# Nanobody variants against a hemerythrin family protein

The target is a hemerythrin family protein from a Rhodocyclaceae bacterium.

Target sequence: MSTILEWSPQFELGLGTMDEQHHLQVELINALRVCMGQCIGREELGQLLSSLEQHTEAHFLEEEQLMAQMRYPGLDEHRANHQAFARRVRDTHRRHREGELIEFSTLRLIQGWLVEHLERADRDFGHFAADAERPRGGIARWLRRFG

Starting nanobody, numbered sequentially along the chain: QVQLVESGGGLVQAGGSLRLSCAASGNFGYRYTMGWYRQTPGSQRELVATIKQDRGRYAGNTNYVDSVKGRFTISGDNAKNTVYLQMSSLKPEDTAVYYCNLVYLFLLIHFNIDYWGQGTQVTVSS

Here is the predicted structure of the unmutated complex.
Amino acid sequence: MSTILEWSPQFELGLGTMDEQHHLQVELINALRVCMGQCIGREELGQLLSSLEQHTEAHFLEEEQLMAQMRYPGLDEHRANHQAFARRVRDTHRRHREGELIEFSTLRLIQGWLVEHLERADRDFGHFAADAERPRGGIARWLRRFG
Amino acid sequence: QVQLVESGGGLVQAGGSLRLSCAASGNFGYRYTMGWYRQTPGSQRELVATIKQDRGRYAGNTNYVDSVKGRFTISGDNAKNTVYLQMSSLKPEDTAVYYCNLVYLFLLIHFNIDYWGQGTQVTVSS
């Protein structure tokens, strides 16, 4: 359960920029786990948490905008899930700034959410986007690009 | 929590050989790279050789600076948690303090965690 998350081709949606942003989230979570396991100082951990918060929020906004453009019927549920996760990351970062020691169980929850999100929620959108690729114009062609 | 201890340095005549060792201890819960760097007084520390690890194993992907290719070999011994630098055909310009390094590298986020040994002196006399 608490193993380092390995990037896997199964996480790829075929959406270049989105896939890069997901890979970056995975790497941030891995860096956080290594920092905690090596007892690296609070400043480095805080910088990684701040980066995770910022990148997660930016990524979710871009993903939701794409879903809206494509009229993805699952957008509202997806957005609510995003907001819950972003709150957890934000609260973890805030508690760290306030002096709280971050537990490995907290990182396990964040990691577990990301894996579940990538394997199910984002894959469902990827399948929807691929179906929209049929002669509908530029948005479908844009989705076939790989970064 | 990673500690690195170098050994094997010393004085050797040009054309001779030395084998440096770096014993690593600690928990290696992620992929990392080990390497040897060297430094002369007044200069920046320069890379000599690296070896990549996967899940704490020495996976065999190696890299060398051009000036030591064909003369130096980096290798690992998983049973001893040790990496080696076999140096042969030594030249006076190889004289330096040699440092063992272990790095967890996260290229996408431009972040790393480095550990360094204390250094071991290699002196090559003419």

All structures and binding outcomes here are a model's predictions, and none has been measured in an experiment.

## L105R

With L105R in CDR3, the nanobody is a far poorer predicted binder than the starting design, which remains the reference for comparison. L105 has no consistent contact with the target, yet with arginine there the model cannot place the binder reliably. The contacts do not explain this, though a long, charged side chain may disturb the shape of this largely hydrophobic loop.

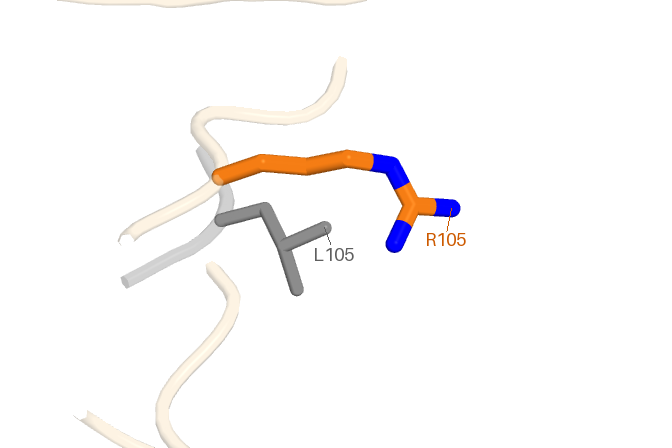
Close-up of L105R, with the old side chain gray and the new one orange; target residues, blue in these views, are too distant to appear here. Each close-up shows one of several predicted models, with close polar atoms joined by dashes; only those that persist from model to model count as bonds in the text.

## F106Y

Changing F106 to tyrosine gives a large predicted loss and is not kept. In the reference, this CDR3 ring lies against the target's helical residues E27, N30, A31 and V34, whereas the variant has no dependable binding arrangement. Tyrosine adds only a hydroxyl, which suggests that the site lacks either room for that group or a hydrogen-bonding partner for it.

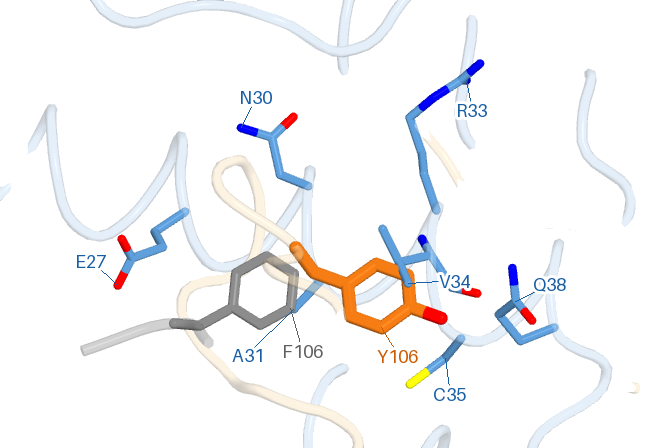
F106Y laid onto the reference pose, with target residues including E27, N30, A31 and V34.

## L108S

The L108S variant is much less likely to bind, by the model, so the reference stands. L108, in CDR3, rests against the target's H23 and E27 and forms a backbone hydrogen bond to E27. With serine, the position of the binder becomes uncertain. Serine could make the same backbone bond, so the likelier problem is a side chain too short to cover the helix surface.

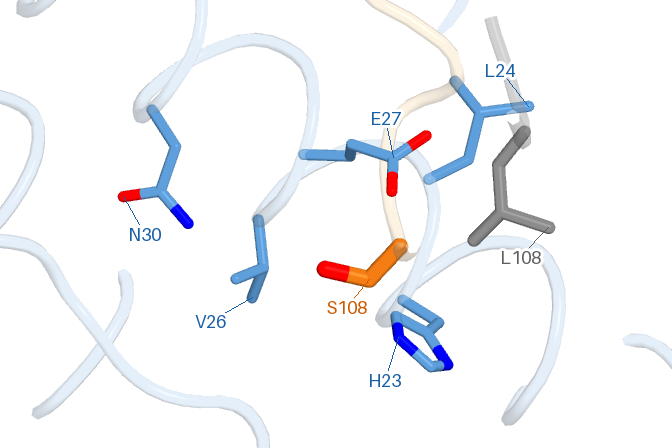
L108S laid onto the reference pose, near the target's H23, L24 and E27.

## Y30S

Y30S, in CDR1, is predicted to bind far worse and is set aside. The tyrosine spans the target's loop residue I4 and helix residues N30 and V34, and without it the model finds no convincing complex. A small, polar serine probably leaves this partly hydrophobic patch uncovered.

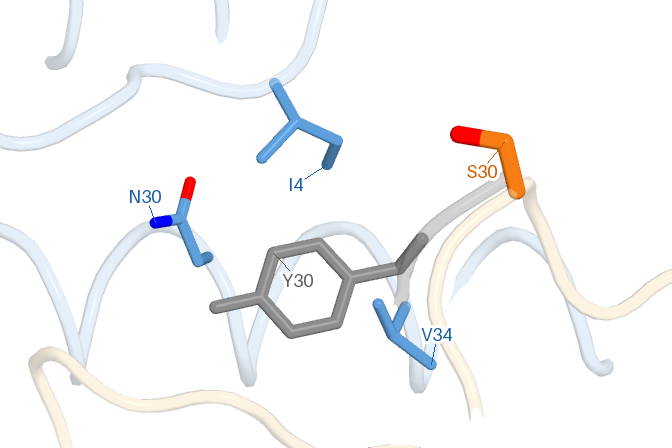
Y30S laid onto the reference pose, beside the target's I4, N30 and V34.

## G29D

G29D makes the nanobody a better predicted binder, and this variant becomes the reference. The CDR1 glycine only grazes the target's I4, while the aspartate forms a hydrogen bond with the target's Q38. A carboxylate is a good acceptor for a glutamine amide, so the new bond may account for the gain. Replacing glycine could also make the loop less flexible.

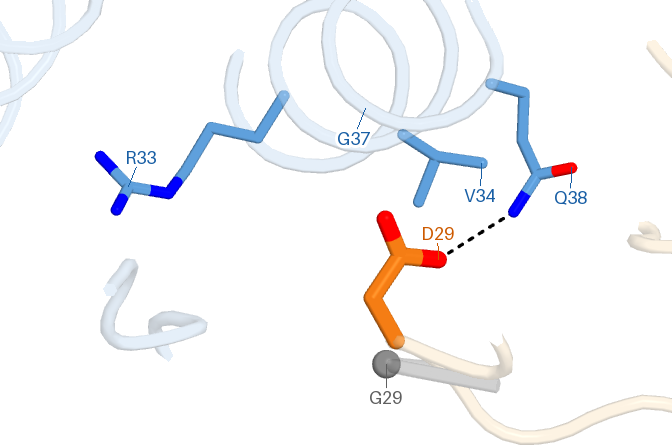
G29D with the target's R33, V34, G37 and Q38.

## N27G and L107Y

Together, N27G in CDR1 and L107Y in CDR3 leave predicted binding about the same, and neither is carried forward. Position 27 gives up its backbone hydrogen bond to the target's Q38, while tyrosine at 107 skims the target's E27 as lightly as leucine does.

Elsewhere, the binder's Q1 and G26 gain hydrogen bonds with Q38, and its F28 meets the target's R33. The binder's Y104 loses its bond to Q38, and I109 no longer nestles against E27. These exchanges may roughly cancel, but the effects of the two changes cannot be separated.

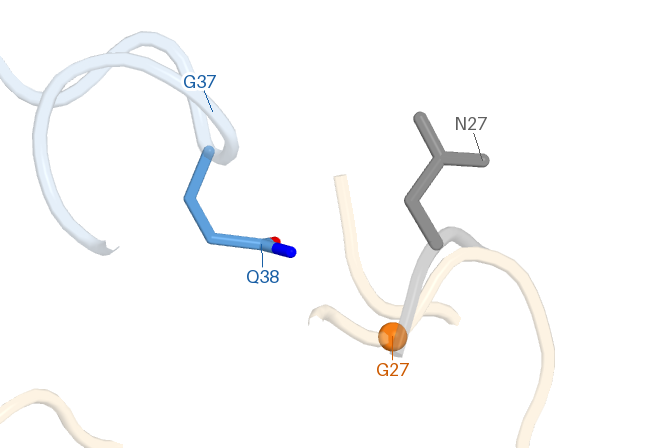
N27G near the target's G37 and Q38.

## N27Q

N27Q alone is essentially neutral in the prediction, so the reference keeps asparagine. Glutamine preserves the backbone hydrogen bond to the target's Q38, as is reasonable for a bond that depends little on side-chain length. The binder's L107 also gains a backbone bond to the target's E27, with no evident benefit.

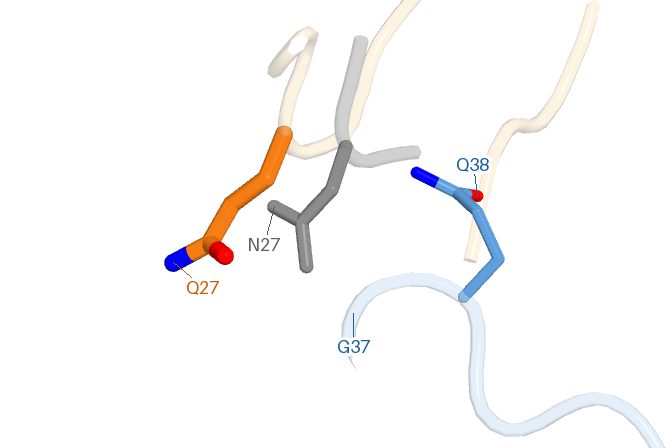
N27Q beside the target's G37 and Q38.

## L108Q

The L108Q variant is about as likely to bind as the reference, by the model, and is not adopted. Glutamine loses leucine's contact with the target's H23 but still lies along E27 and keeps the backbone bond to it. The binder's Q1 and L107 pick up hydrogen bonds to the target's Q38 and E27, respectively.

Since glutamine is tolerated and serine is not, length may matter more than hydrophobicity here. The comparison is imperfect, because the serine variant lacks G29D.

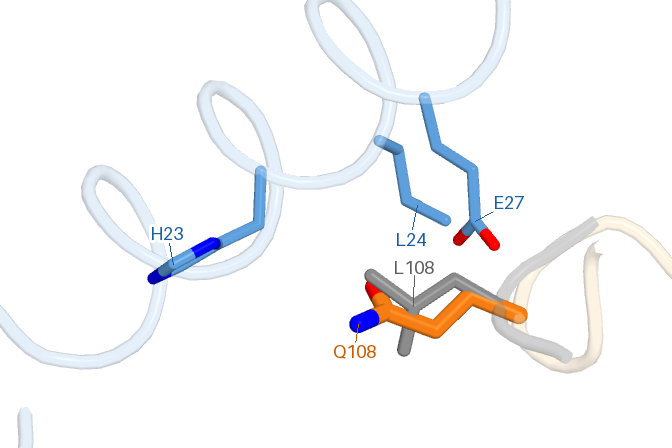
L108Q with the target's H23, L24 and E27.

## Y30W and Y115R

Combining Y30W in CDR1 with Y115R in CDR3 brings a large predicted loss, and both are dropped. In the reference, Y30 covers the target's I4, N30 and V34, and Y115 hydrogen-bonds to its Q38. The variant cannot be placed on the target with any certainty. Tryptophan may be too bulky, or arginine may be a poor substitute for the ring near Q38, but the pair does not reveal which change is responsible.

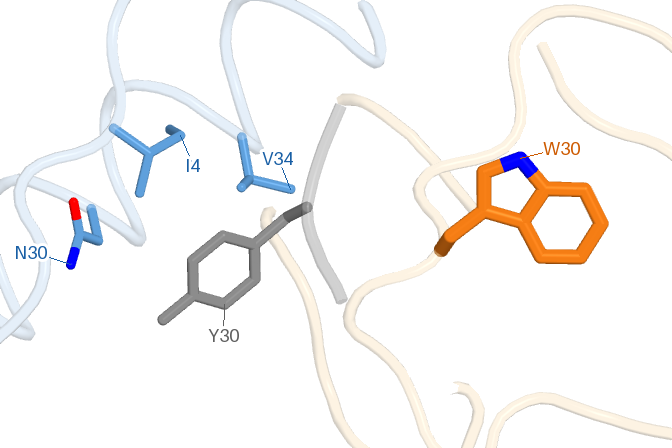
Y30W laid onto the reference pose, with the target's I4, N30 and V34.

## Y30T

Y30T is predicted to bind worse, and tyrosine stays. Threonine still touches the target's I4 and V34 but no longer reaches N30. Its methyl group may preserve some nonpolar contact that serine cannot offer, although the two are tested on different references. Both results suggest that a small side chain covers this patch less well than tyrosine.

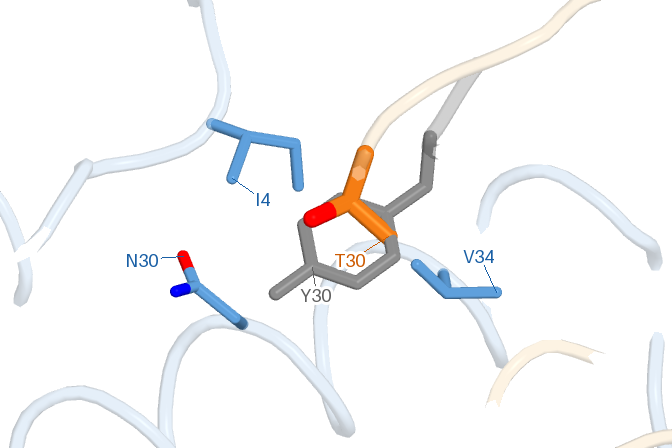
Y30T against the target's I4, N30 and V34.

## Q53M

Q53M, in CDR2, makes no appreciable difference to predicted binding and is not retained. Neither glutamine nor methionine engages the target consistently, which fits the indifference to polarity here. The binder's I109 loses its close contact with the target's E27 at no apparent cost.

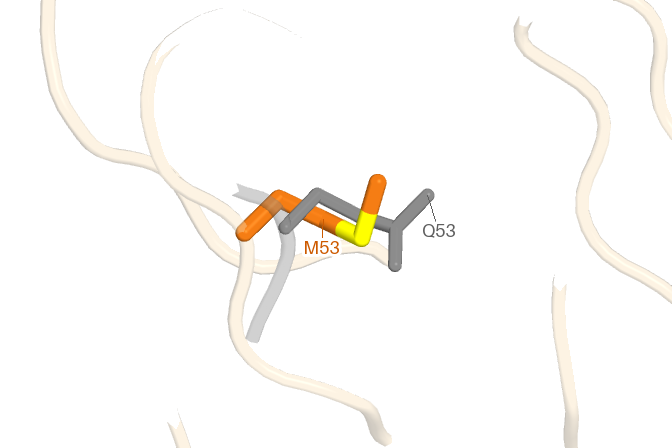
Q53M, with no target residue near enough to be drawn.

## N27T and D29W

The variant carrying N27T and D29W, both in CDR1, is a poorer predicted binder, so the reference is unchanged. Tryptophan reaches the target's S2, I4 and R33, but the hydrogen bonds to the target's Q38 from positions 27 and 29 disappear, as does the one from the binder's Y104. The added surface apparently fails to make up for the weaker hold on Q38, though neither change can be blamed alone.

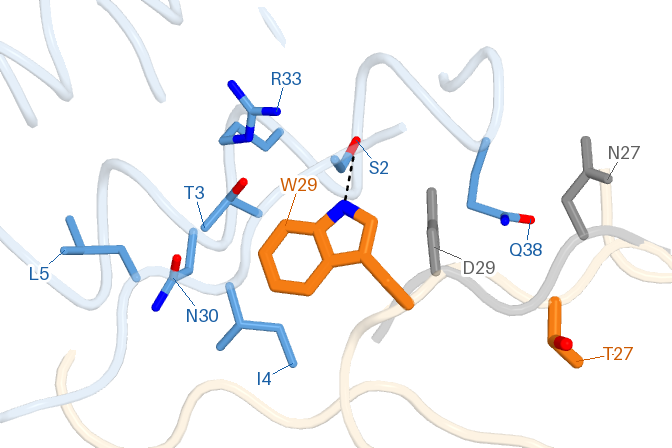
N27T and D29W, with target residues including S2, I4, R33 and Q38.

## L107P

L107P yields a predicted gain and joins G29D in the new reference. Like leucine, proline only brushes the target's E27, and the binder's I109 stops pressing against that residue, so the contacts offer no explanation. Proline restricts the backbone and may favor the bound shape of CDR3 between F106 and L108, both of which meet the target helix.

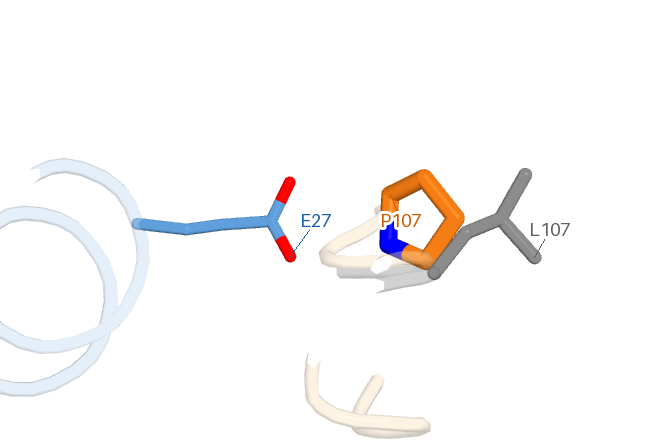
L107P next to the target's E27.

## Y104F and Y115F

With Y104F and Y115F together in CDR3, the nanobody is more likely to bind, by the model, and both changes enter the reference. F104 keeps the tyrosine's contacts with the target's V34 and Q38. At 115, a hydrogen bond to Q38 gives way to ring contact with the same residue, and the binder's Q1 also settles against Q38.

Neither hydroxyl seems necessary. Removing them may lower the cost of shedding water as the rings close around Q38, but the gain belongs to the pair.

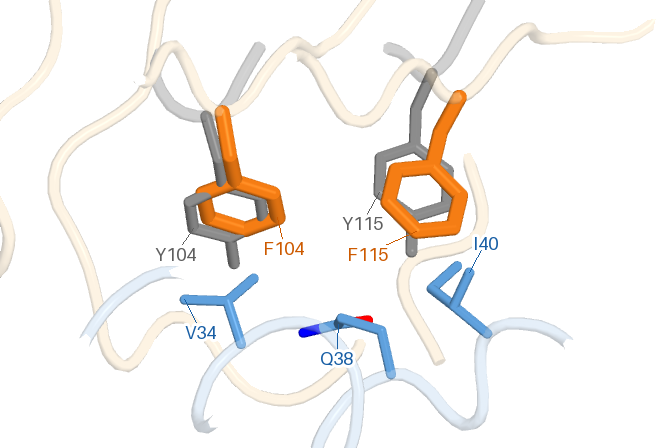
Y104F and Y115F with the target's V34, Q38 and I40.

## R31Y

Predicted binding is little changed by R31Y in CDR1, and the reference keeps arginine. R31 forms a salt bridge with the target's loop residue E6, which tyrosine scarcely reaches. The bridge therefore seems to contribute little, perhaps because water competes well for both charges.

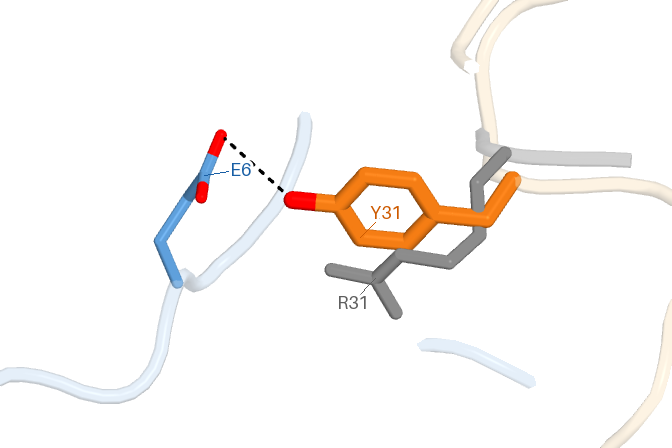
R31Y near the target's E6.

## F111L and F115L

F111L with F115L, both in CDR3, is predicted to bind worse and is not kept. F111 spreads across the target's A31, C35, E44 and L48, whereas leucine holds only L48. L115 makes just glancing contact with the target's Q38 and I40. The binder's V2 gains contact with Q38, while its R31 loses the salt bridge to E6. Leucine is also hydrophobic, so reduced size and flatness are plausible causes, without either position being singled out.

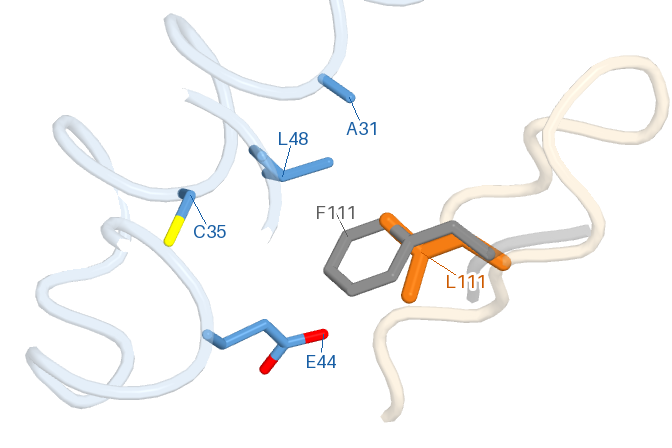
F111L with the target's A31, C35, E44 and L48.

## The final design

The best design overall carries G29D, Y104F, L107P and Y115F. It is a far better predicted binder than the starting nanobody, and the model is confident in its interface.

Final sequence: QVQLVESGGGLVQAGGSLRLSCAASGNFDYRYTMGWYRQTPGSQRELVATIKQDRGRYAGNTNYVDSVKGRFTISGDNAKNTVYLQMSSLKPEDTAVYYCNLVFLFPLIHFNIDFWGQGTQVTVSS

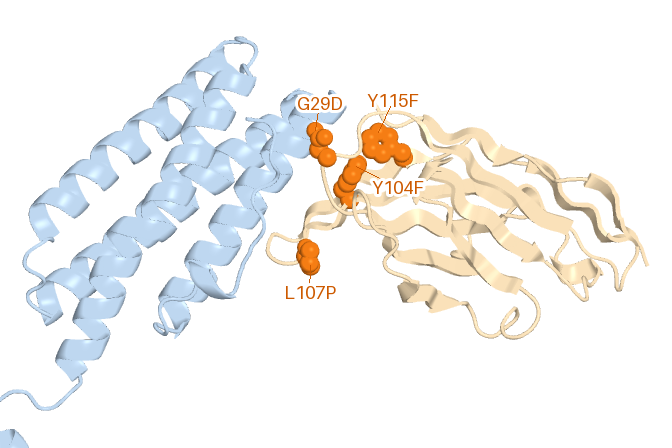
The whole final complex, with the target pale blue, the binder pale orange and the side chains that differ from the start as orange spheres.

## What this target wants from a binder

The predictions favor a mostly hydrophobic CDR3 laid along the target's helical surface from H23 to Q38. Phenylalanine suits binder position 106, over A31 and V34, and position 111, which extends toward C35 and L48. I109 covers the target's L24 and L28, and I113 covers V34, C35 and I40, though neither isoleucine is varied. Positions 108 and 109 make backbone hydrogen bonds to the target's E27. Position 108 appears to need a side chain as long as leucine or glutamine, and proline is preferred at 107.

Around the target's Q38, the model favors phenylalanines at 104 and 115 as a pair, with hydrogen bonds from the binder's Q1, V2 and N27. Aspartate is favored over glycine at 29, although its bond to Q38 is not evident in the final complex. Tyrosine is the best residue tried at 30, over the target's I4, N30 and V34. Positions 31 and 53 tolerate the changes tried, and 27 accepts glutamine.

The predictions argue against small residues at 30, serine at 108, a hydroxyl on the ring at 106, and arginine at 105 despite its lack of steady contact. They also disfavor three combinations: Y30W with Y115R, N27T with D29W, and F111L with F115L.